Designing a minibinder for ribosome-binding factor A

An arginine projects from a helix of the target, ribosome-binding factor A from Betaproteobacteria, on a surface that mixes charged, polar and oily side chains. The binder is a helical protein of 71 residues. All structures and shifts in binding described here come from computation, not measurement.

Target sequence: MAKSTLRAGRLRDYLLREISELVRSKVRDPRVGQITITDVEVSPDGSFARVYFTRLGDDQNKEVLEKILNNAQGFVRSCVAKNLNMRVMPNIAFKYDDSMEHGDRISRLLAAANLKT

Starting binder: MSFEELVEILKKSPGNAEEVVEAFFKAGGSLVELFKVILRLEEEGDLEAPAATFEVTQKRYAANIARQRSQ

Folding the sequences together gives this model.
């Protein structure tokens, strides 16, 4: 129980590092451009990982970008599995990270609160 | 640690936000989830907890981005 939780955190960190490197160095589709892996969320049993990404300049075509990356997930999974010293490689899904939009809203709300002081 | 547990801990102890966020992250939690926790805290009308949690979460998010540029 506790060991599987610690393993999930270590797998998250490992996948974040390895997928970031692969995307930067090996994903060559020009429609993808320069993307940043912002976070990885691993299921409790380690069988699934959601890989969050963003792209510079607020891309209006984020759904297309998600589809392109998810079509390449088999390639990413295969490359990471070659370097992985674990028995099972999780299935991967890419998801656009819109946390910057949430961060803007939070910043505005906090600034408004400060002005009321 | 669940979403609801995080919200409750941060409401009760906003001064401990750095320690709580670090523990959540070390346990495999995601920064995306932390942004959602911050929004929930703001919805409930608490200002101290969301501000403290946002500061720590934003630092970690920026660090993740910066690490990728170093390679």
């Amino acid at each position: 129980m506790a060991k599987s939780t610690l393993r999930a955190g270590r797998l998250r960190d490992y996948l974040l590092r390895e997928i970031s490197e692969l995307v930067r160095s090996k994903v060559r589709d020009p429609r993808v451009g320069q993307i940043t892996i912002t976070d990885v969320e691993v299921s409790p049993d380690g069988s699934f990982a959601r890989v969050y990404f963003t792209r510079l300049g607020d891309d209006q075509n984020k759904e297309v970008l998600e589809k392109i990356l998810n079509n390449a997930q088999g390639f990413v999974r295969s490359c990471v599995a070659k370097n992985l010293n674990m028995r099972v490689m999780p299935n991967i899904a890419f998801k656009y990270d819109d946390s910057m939009e949430h961060g803007d809203r939070i910043s505005r709300l906090l600034a408004a609160a400060n002005l009321k002081t | 640690m669940s979403f609801e547990e995080l919200v409750e801990i941060l409401k009760k102890s906003p001064g401990n936000a750095e320690e709580v966020v670090e523990a959540f992250f070390k346990a495999g939690g995601s920064l995306v989830e932390l942004f959602k926790v911050i929004l929930r805290l703001e919805e409930e009308g608490d200002l101290e907890a969301p501000a403290a949690t946002f500061e720590v979460t934003q630092k970690r998010y920026a660090a993740n981005i910066a690490r990728q540029r170093s390679q």

The starting binder, which has no reliably modelled position on the target, is the first lead. Each round changes the current lead, meaning the best binder so far.

Round 1. Is predicted binding diminished by F to R at position 25 together with A to E at position 27?

Result: No, it is greatly enhanced, and both changes enter the current lead. The binder now settles into a defined position. In its second helix, R25 forms a salt bridge with target D39 and, despite their like charges, lies against target R12 with a backbone hydrogen bond. Binder E27 rests on target T5. The salt bridge plausibly helps, but neither change is tested alone here.

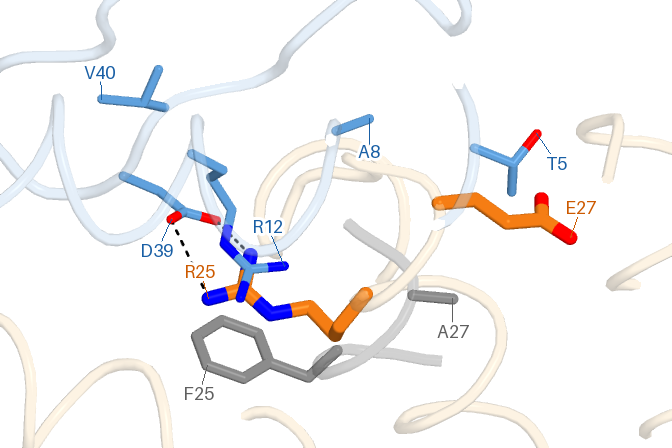
F to R at position 25 and A to E at position 27 near target T5, R12 and D39, with old side chains gray, new ones orange and target residues blue. Dashes in these pictures mark polar contacts in a single prediction; the discussion ignores those that don't recur across predictions.

Round 2. Imagine the current lead with only N to H at position 64. How would its affinity compare?

Result: Predicted affinity is far lower, so N64 stays. From the binder's fourth helix, this asparagine hydrogen bonds to the backbone of target T38. With histidine the binder has no dependable placement, perhaps because the ring cannot reproduce the small amide's geometry.

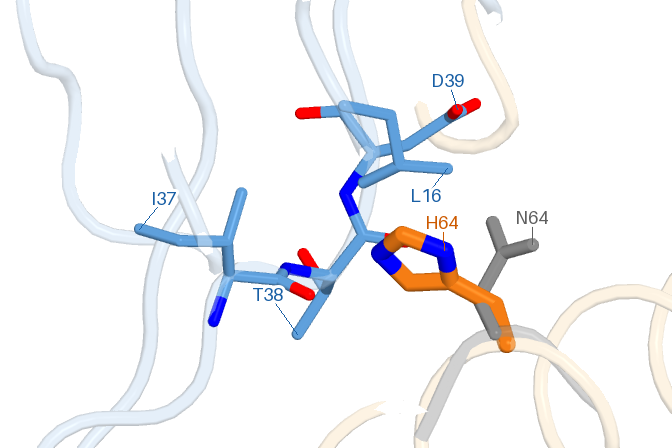
N to H at position 64, overlaid on the earlier pose, beside target I37, T38 and D39.

Round 3. Does R to E at position 25 weaken or strengthen the binder's grip?

Result: It sharply weakens the modelled grip, and R25 stays. Glutamate gains a salt bridge with target R12 but faces the negative charge of target D39, formerly a partner. Binder E33 also comes close to the like-charged target E41. Pairing with D39 appears to matter more than pairing with R12.

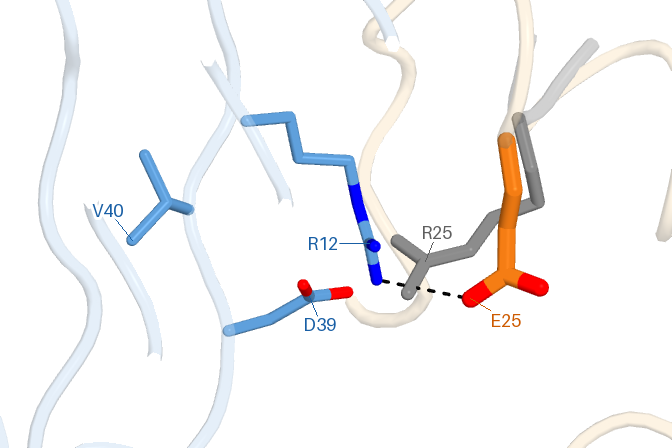
R to E at position 25, with target R12, D39 and V40.

Round 4. Should we expect I to F at position 65 to leave binding intact, or change it?

Result: Expect a large change for the worse, so I65 stays. This fourth-helix isoleucine nestles against target T36 and T38. Phenylalanine leaves the binder's position uncertain, suggesting that a broad ring fits poorly against that strand.

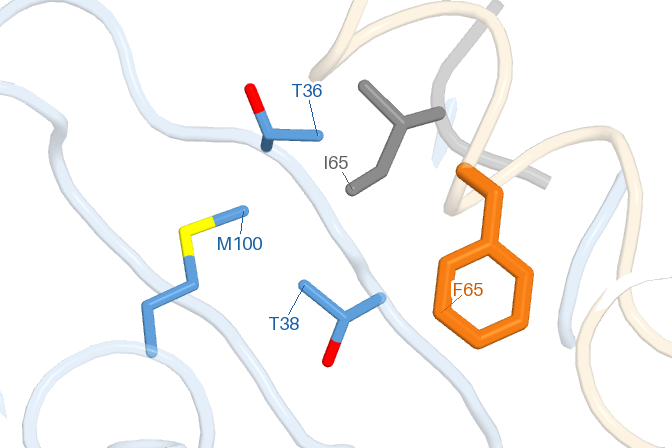
I to F at position 65, overlaid on the earlier pose, near target T36, T38 and M100.

Round 5. If we introduce R to F at position 25 and L to E at position 39, should the binder improve?

Result: No, expect a steep decline, and neither is kept. No convincing complex emerges. Phenylalanine cannot supply the salt bridge to target D39, while glutamate puts a charge where the binder's third-helix leucine lay against target H102 and R105. Either could be responsible.

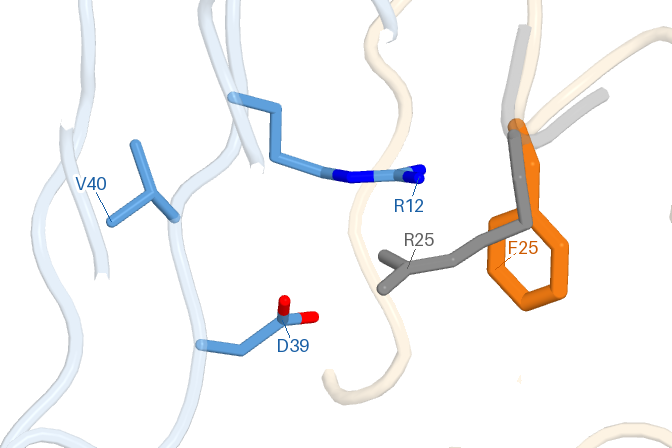
R to F at position 25, with target R12, D39 and V40.

Round 6. Is binding diminished by E to D at position 42?

Result: No, it is predicted to be about the same, and the lead retains E42. The shorter acid preserves the third helix's salt bridge to target R105 and adds one to R108, but loses contact with L109. These effects may cancel.

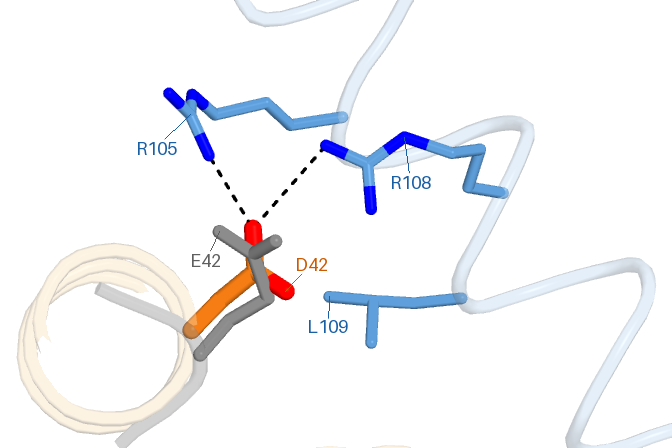
E to D at position 42, with target R105, R108 and L109.

Round 7. Suppose the only difference is R to K at position 67. How does affinity compare?

Result: Computed affinity is comparable, and R67 stays. This fourth-helix arginine only grazes target L16 and R17, and lysine makes no lasting contact. Binder I65 also slips off target T38, at no evident cost.

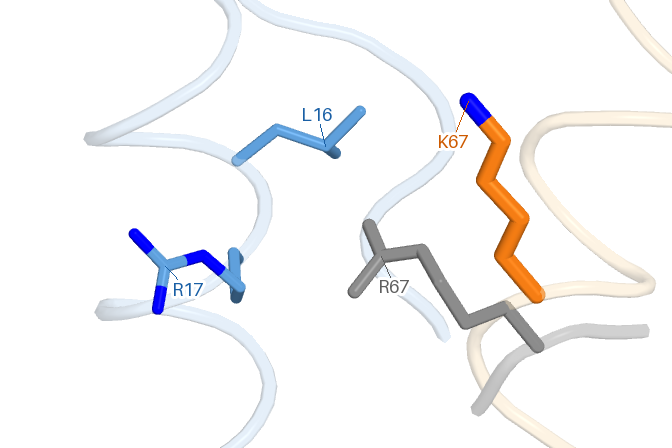
R to K at position 67, with target L16 and R17.

Round 8. Would Y to W at position 61 loosen or tighten the grip?

Result: It greatly loosens the predicted grip, so Y61 stays. From the fourth helix, tyrosine lies against target T38, D97 and M100 and hydrogen bonds to D97. Tryptophan is bulkier and lacks the hydroxyl, which may explain why the variant finds no settled position.

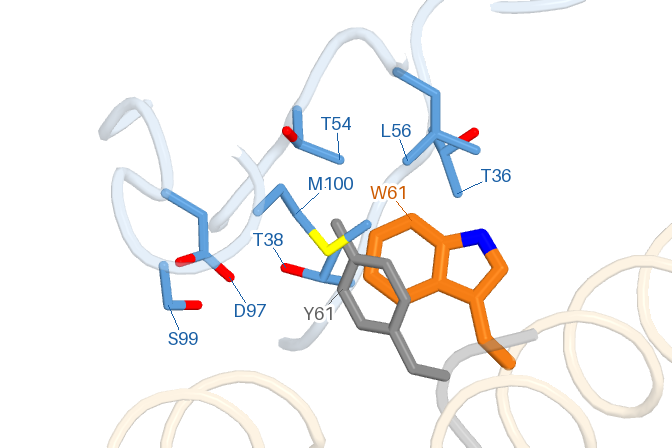
Y to W at position 61, with target T38, D97 and M100.

Round 9. Is binding left intact by S to K at position 30, F to I at position 54 and N to K at position 64?

Result: No, it is predicted to be far worse, and all three are dropped. In the lead, loop residue S30 meets target E41 and Y52, F54 covers target I106 and L110, and N64 bonds to the backbone of target T38. The variant cannot be placed reliably, and the blame cannot be assigned to one change.

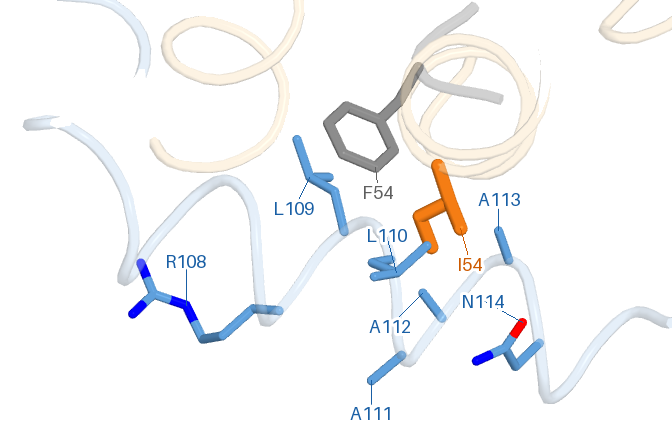
F to I at position 54, overlaid on the earlier pose, near target L109, L110 and A113.

Round 10. Should we expect P to L at position 50 to improve the binder?

Result: Yes, improvement is expected, and L50 joins the current lead. Proline in the fourth helix merely brushes target L109, whereas leucine sits against target L110. The longer oily side chain probably suits this hydrophobic face, and it may also favor the binder's helix.

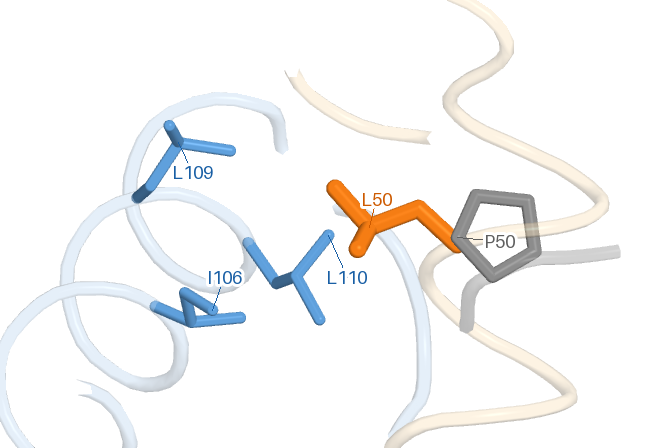
P to L at position 50, with target I106, L109 and L110.

Round 11. Is binding diminished by K to R at position 26, Q to N at position 58 and Y to L at position 61?

Result: Yes, predicted binding is diminished, and none is kept. Binder L61 still touches target T38 but gives up D97, S99 and M100. Backbone hydrogen bonds from binder positions 26 and 28 to target G9 and V42 disappear, as does position 58's faint contact with target G103. Several losses could contribute.

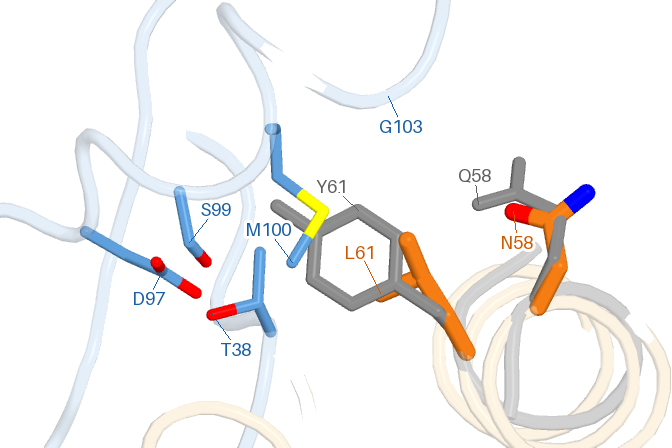
Y to L at position 61 and Q to N at position 58, with target T38, D97, M100 and G103.

Round 12. Imagine L to Y at position 31, E to Y at position 33 and F to Y at position 35. How would affinity compare?

Result: Modelled affinity is higher, and all three third-helix tyrosines enter the current lead. Binder Y35 reaches target G103 as well as S99, Y31 keeps a backbone hydrogen bond to target D39 but no longer leans on it, and Y33 skims target E41. Elsewhere, binder S30 and I65 gain contacts while Q68 loses some. No single tyrosine can take the credit.

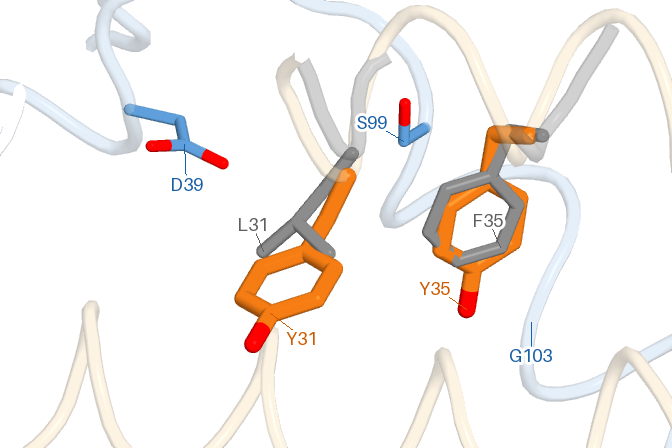
F to Y at position 35 and L to Y at position 31, with target D39, S99 and G103.

Round 13. Do V to R at position 32, A to K at position 51 and F to Y at position 54 weaken or strengthen the grip?

Result: They severely weaken the computed grip and are discarded. Binder R32 trades contact with target D97 for a salt bridge to D98, and K51 reaches the target's tail. Binder Y54 hydrogen bonds to target S107 but leaves G103 and L110. The backbone bonds to target G9 and V42 also vanish, so the new contacts apparently fail to offset a disturbed fit.

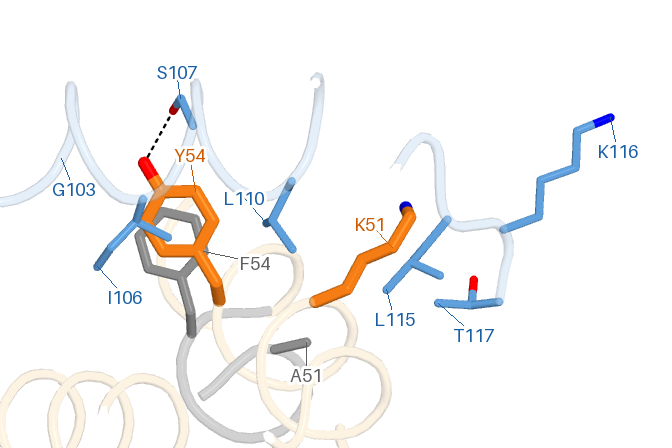
F to Y at position 54 and A to K at position 51, with target I106, S107, L110 and L115.

Round 14. Will V to A at position 32 leave binding intact, or change it?

Result: Predicted binding changes for the worse, so V32 stays. Valine spans target Y52 and D97, while alanine reaches only Y52. Binder S30 and N64 also lose contacts with target D39. Valine's branches probably fill space that helps seat this region.

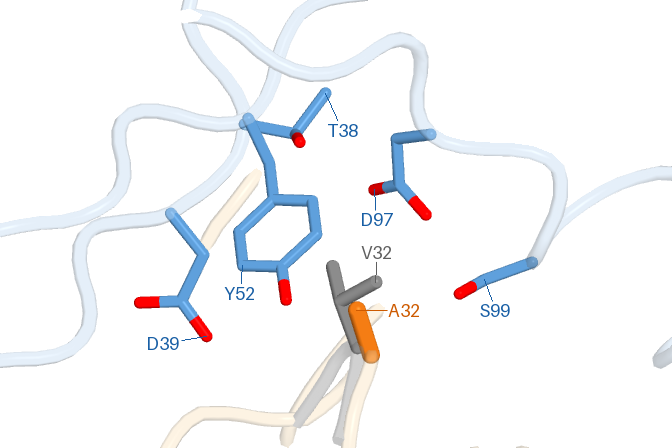
V to A at position 32, with target D39, Y52 and D97.

Round 15. If we introduce Y to T at position 33, should the binder improve?

Result: No, expect no meaningful change, and Y33 stays. Threonine turns a glancing contact with target E41 into a hydrogen bond, while target I106 gains binder I38 and loses binder L50. An aromatic ring seems unnecessary at position 33.

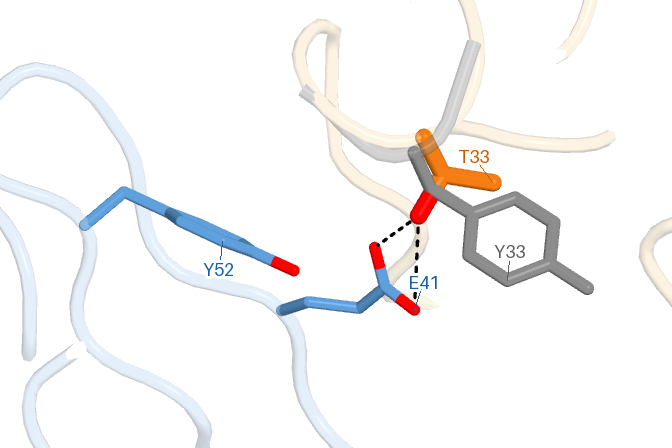
Y to T at position 33, with target E41 and Y52.

Round 16. Is binding diminished by K to L at position 36 plus Q to L at position 68?

Result: No, it is essentially undiminished in the prediction, and the lead stands. Binder position 36 loses only a faint touch on target Y52. Binder L68 still meets target L16 but cannot hydrogen bond to S20. Among other shifts, binder Q71 gains a bond to the backbone of target R17, which may compensate.

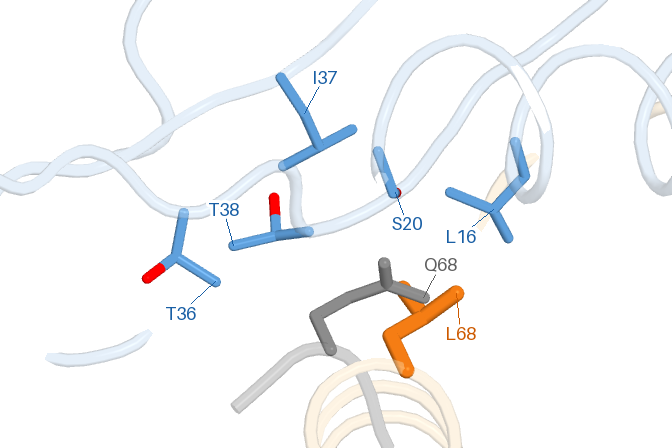
Q to L at position 68, with target L16 and S20.

Round 17. Picture R to L at position 25, E to R at position 27 and E to A at position 42. How would affinity compare?

Result: Expected affinity is far lower, and none is kept. Binder L25 and R27 make no stable contact, and the salt bridges from position 25 to target D13 and D39 are gone. Binder A42 cannot pair with target R105, and the backbone bonds to target G9 and V42 are lost. Removing R25 is a likely contributor, given round 3, but is not isolated here.

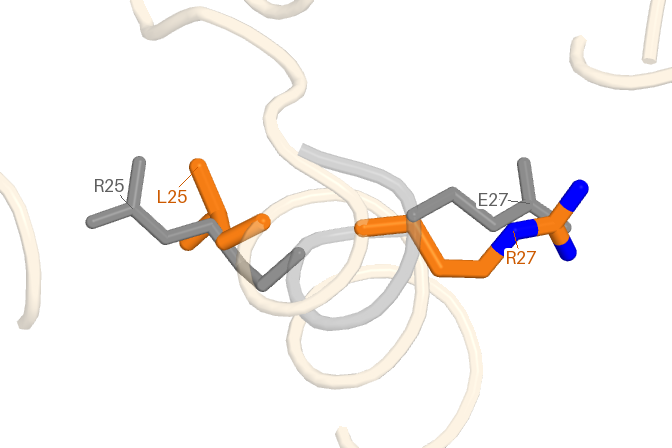
R to L at position 25 and E to R at position 27, with the old binder overlaid on the new pose.

Round 18. Does V to A at position 32 with K to L at position 36 weaken or strengthen the grip?

Result: It weakens the predicted grip, and both are dropped. Binder A32 again loses target D97, L36 has no steady partner, and binder Y61 and N64 lose contacts with target T38 and D39, respectively. Since alanine alone causes a decline in round 14, it is the likelier cause.

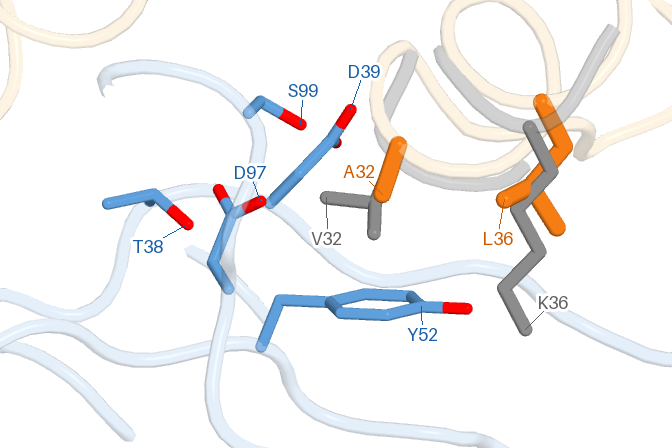
V to A at position 32 and K to L at position 36, with target T38, D39, Y52 and D97.

The best design overall is the lead from round 12, carrying the new residues R25, E27, Y31, Y33, Y35 and L50. It is predicted to bind far better than the start, with a confidently modelled interface.

Final binder: MSFEELVEILKKSPGNAEEVVEAFRKEGGSYVYLYKVILRLEEEGDLEALAATFEVTQKRYAANIARQRSQ

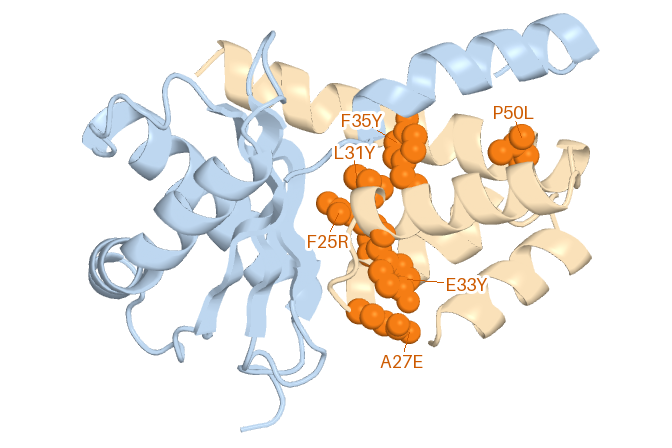
The whole final complex, with the target pale blue, the binder pale orange and side chains that differ from the start as orange spheres.

The predictions favor arginine at binder position 25, paired with target D13 and D39, and a nearby backbone that hydrogen bonds to target G9, R12 and V42. Along the target's strands and at its D97, they favor closely fitted binder side chains: valine at 32, tyrosine at 61, asparagine at 64 and isoleucine at 65. Against target I106 and L110, they favor hydrophobic leucine at 50 and phenylalanine at 54, with either acid at 42 facing target R105. The tyrosines at 31, 33 and 35 are favored as a group, while binder positions 33, 36, 67 and 68 show some tolerance.

The predictions argue against an acid at binder position 25, a smaller side chain at 32, and bulkier rings at 61, 64 or 65. A new salt bridge or hydrogen bond is not enough by itself to improve predicted binding, especially when existing contacts are lost along the way.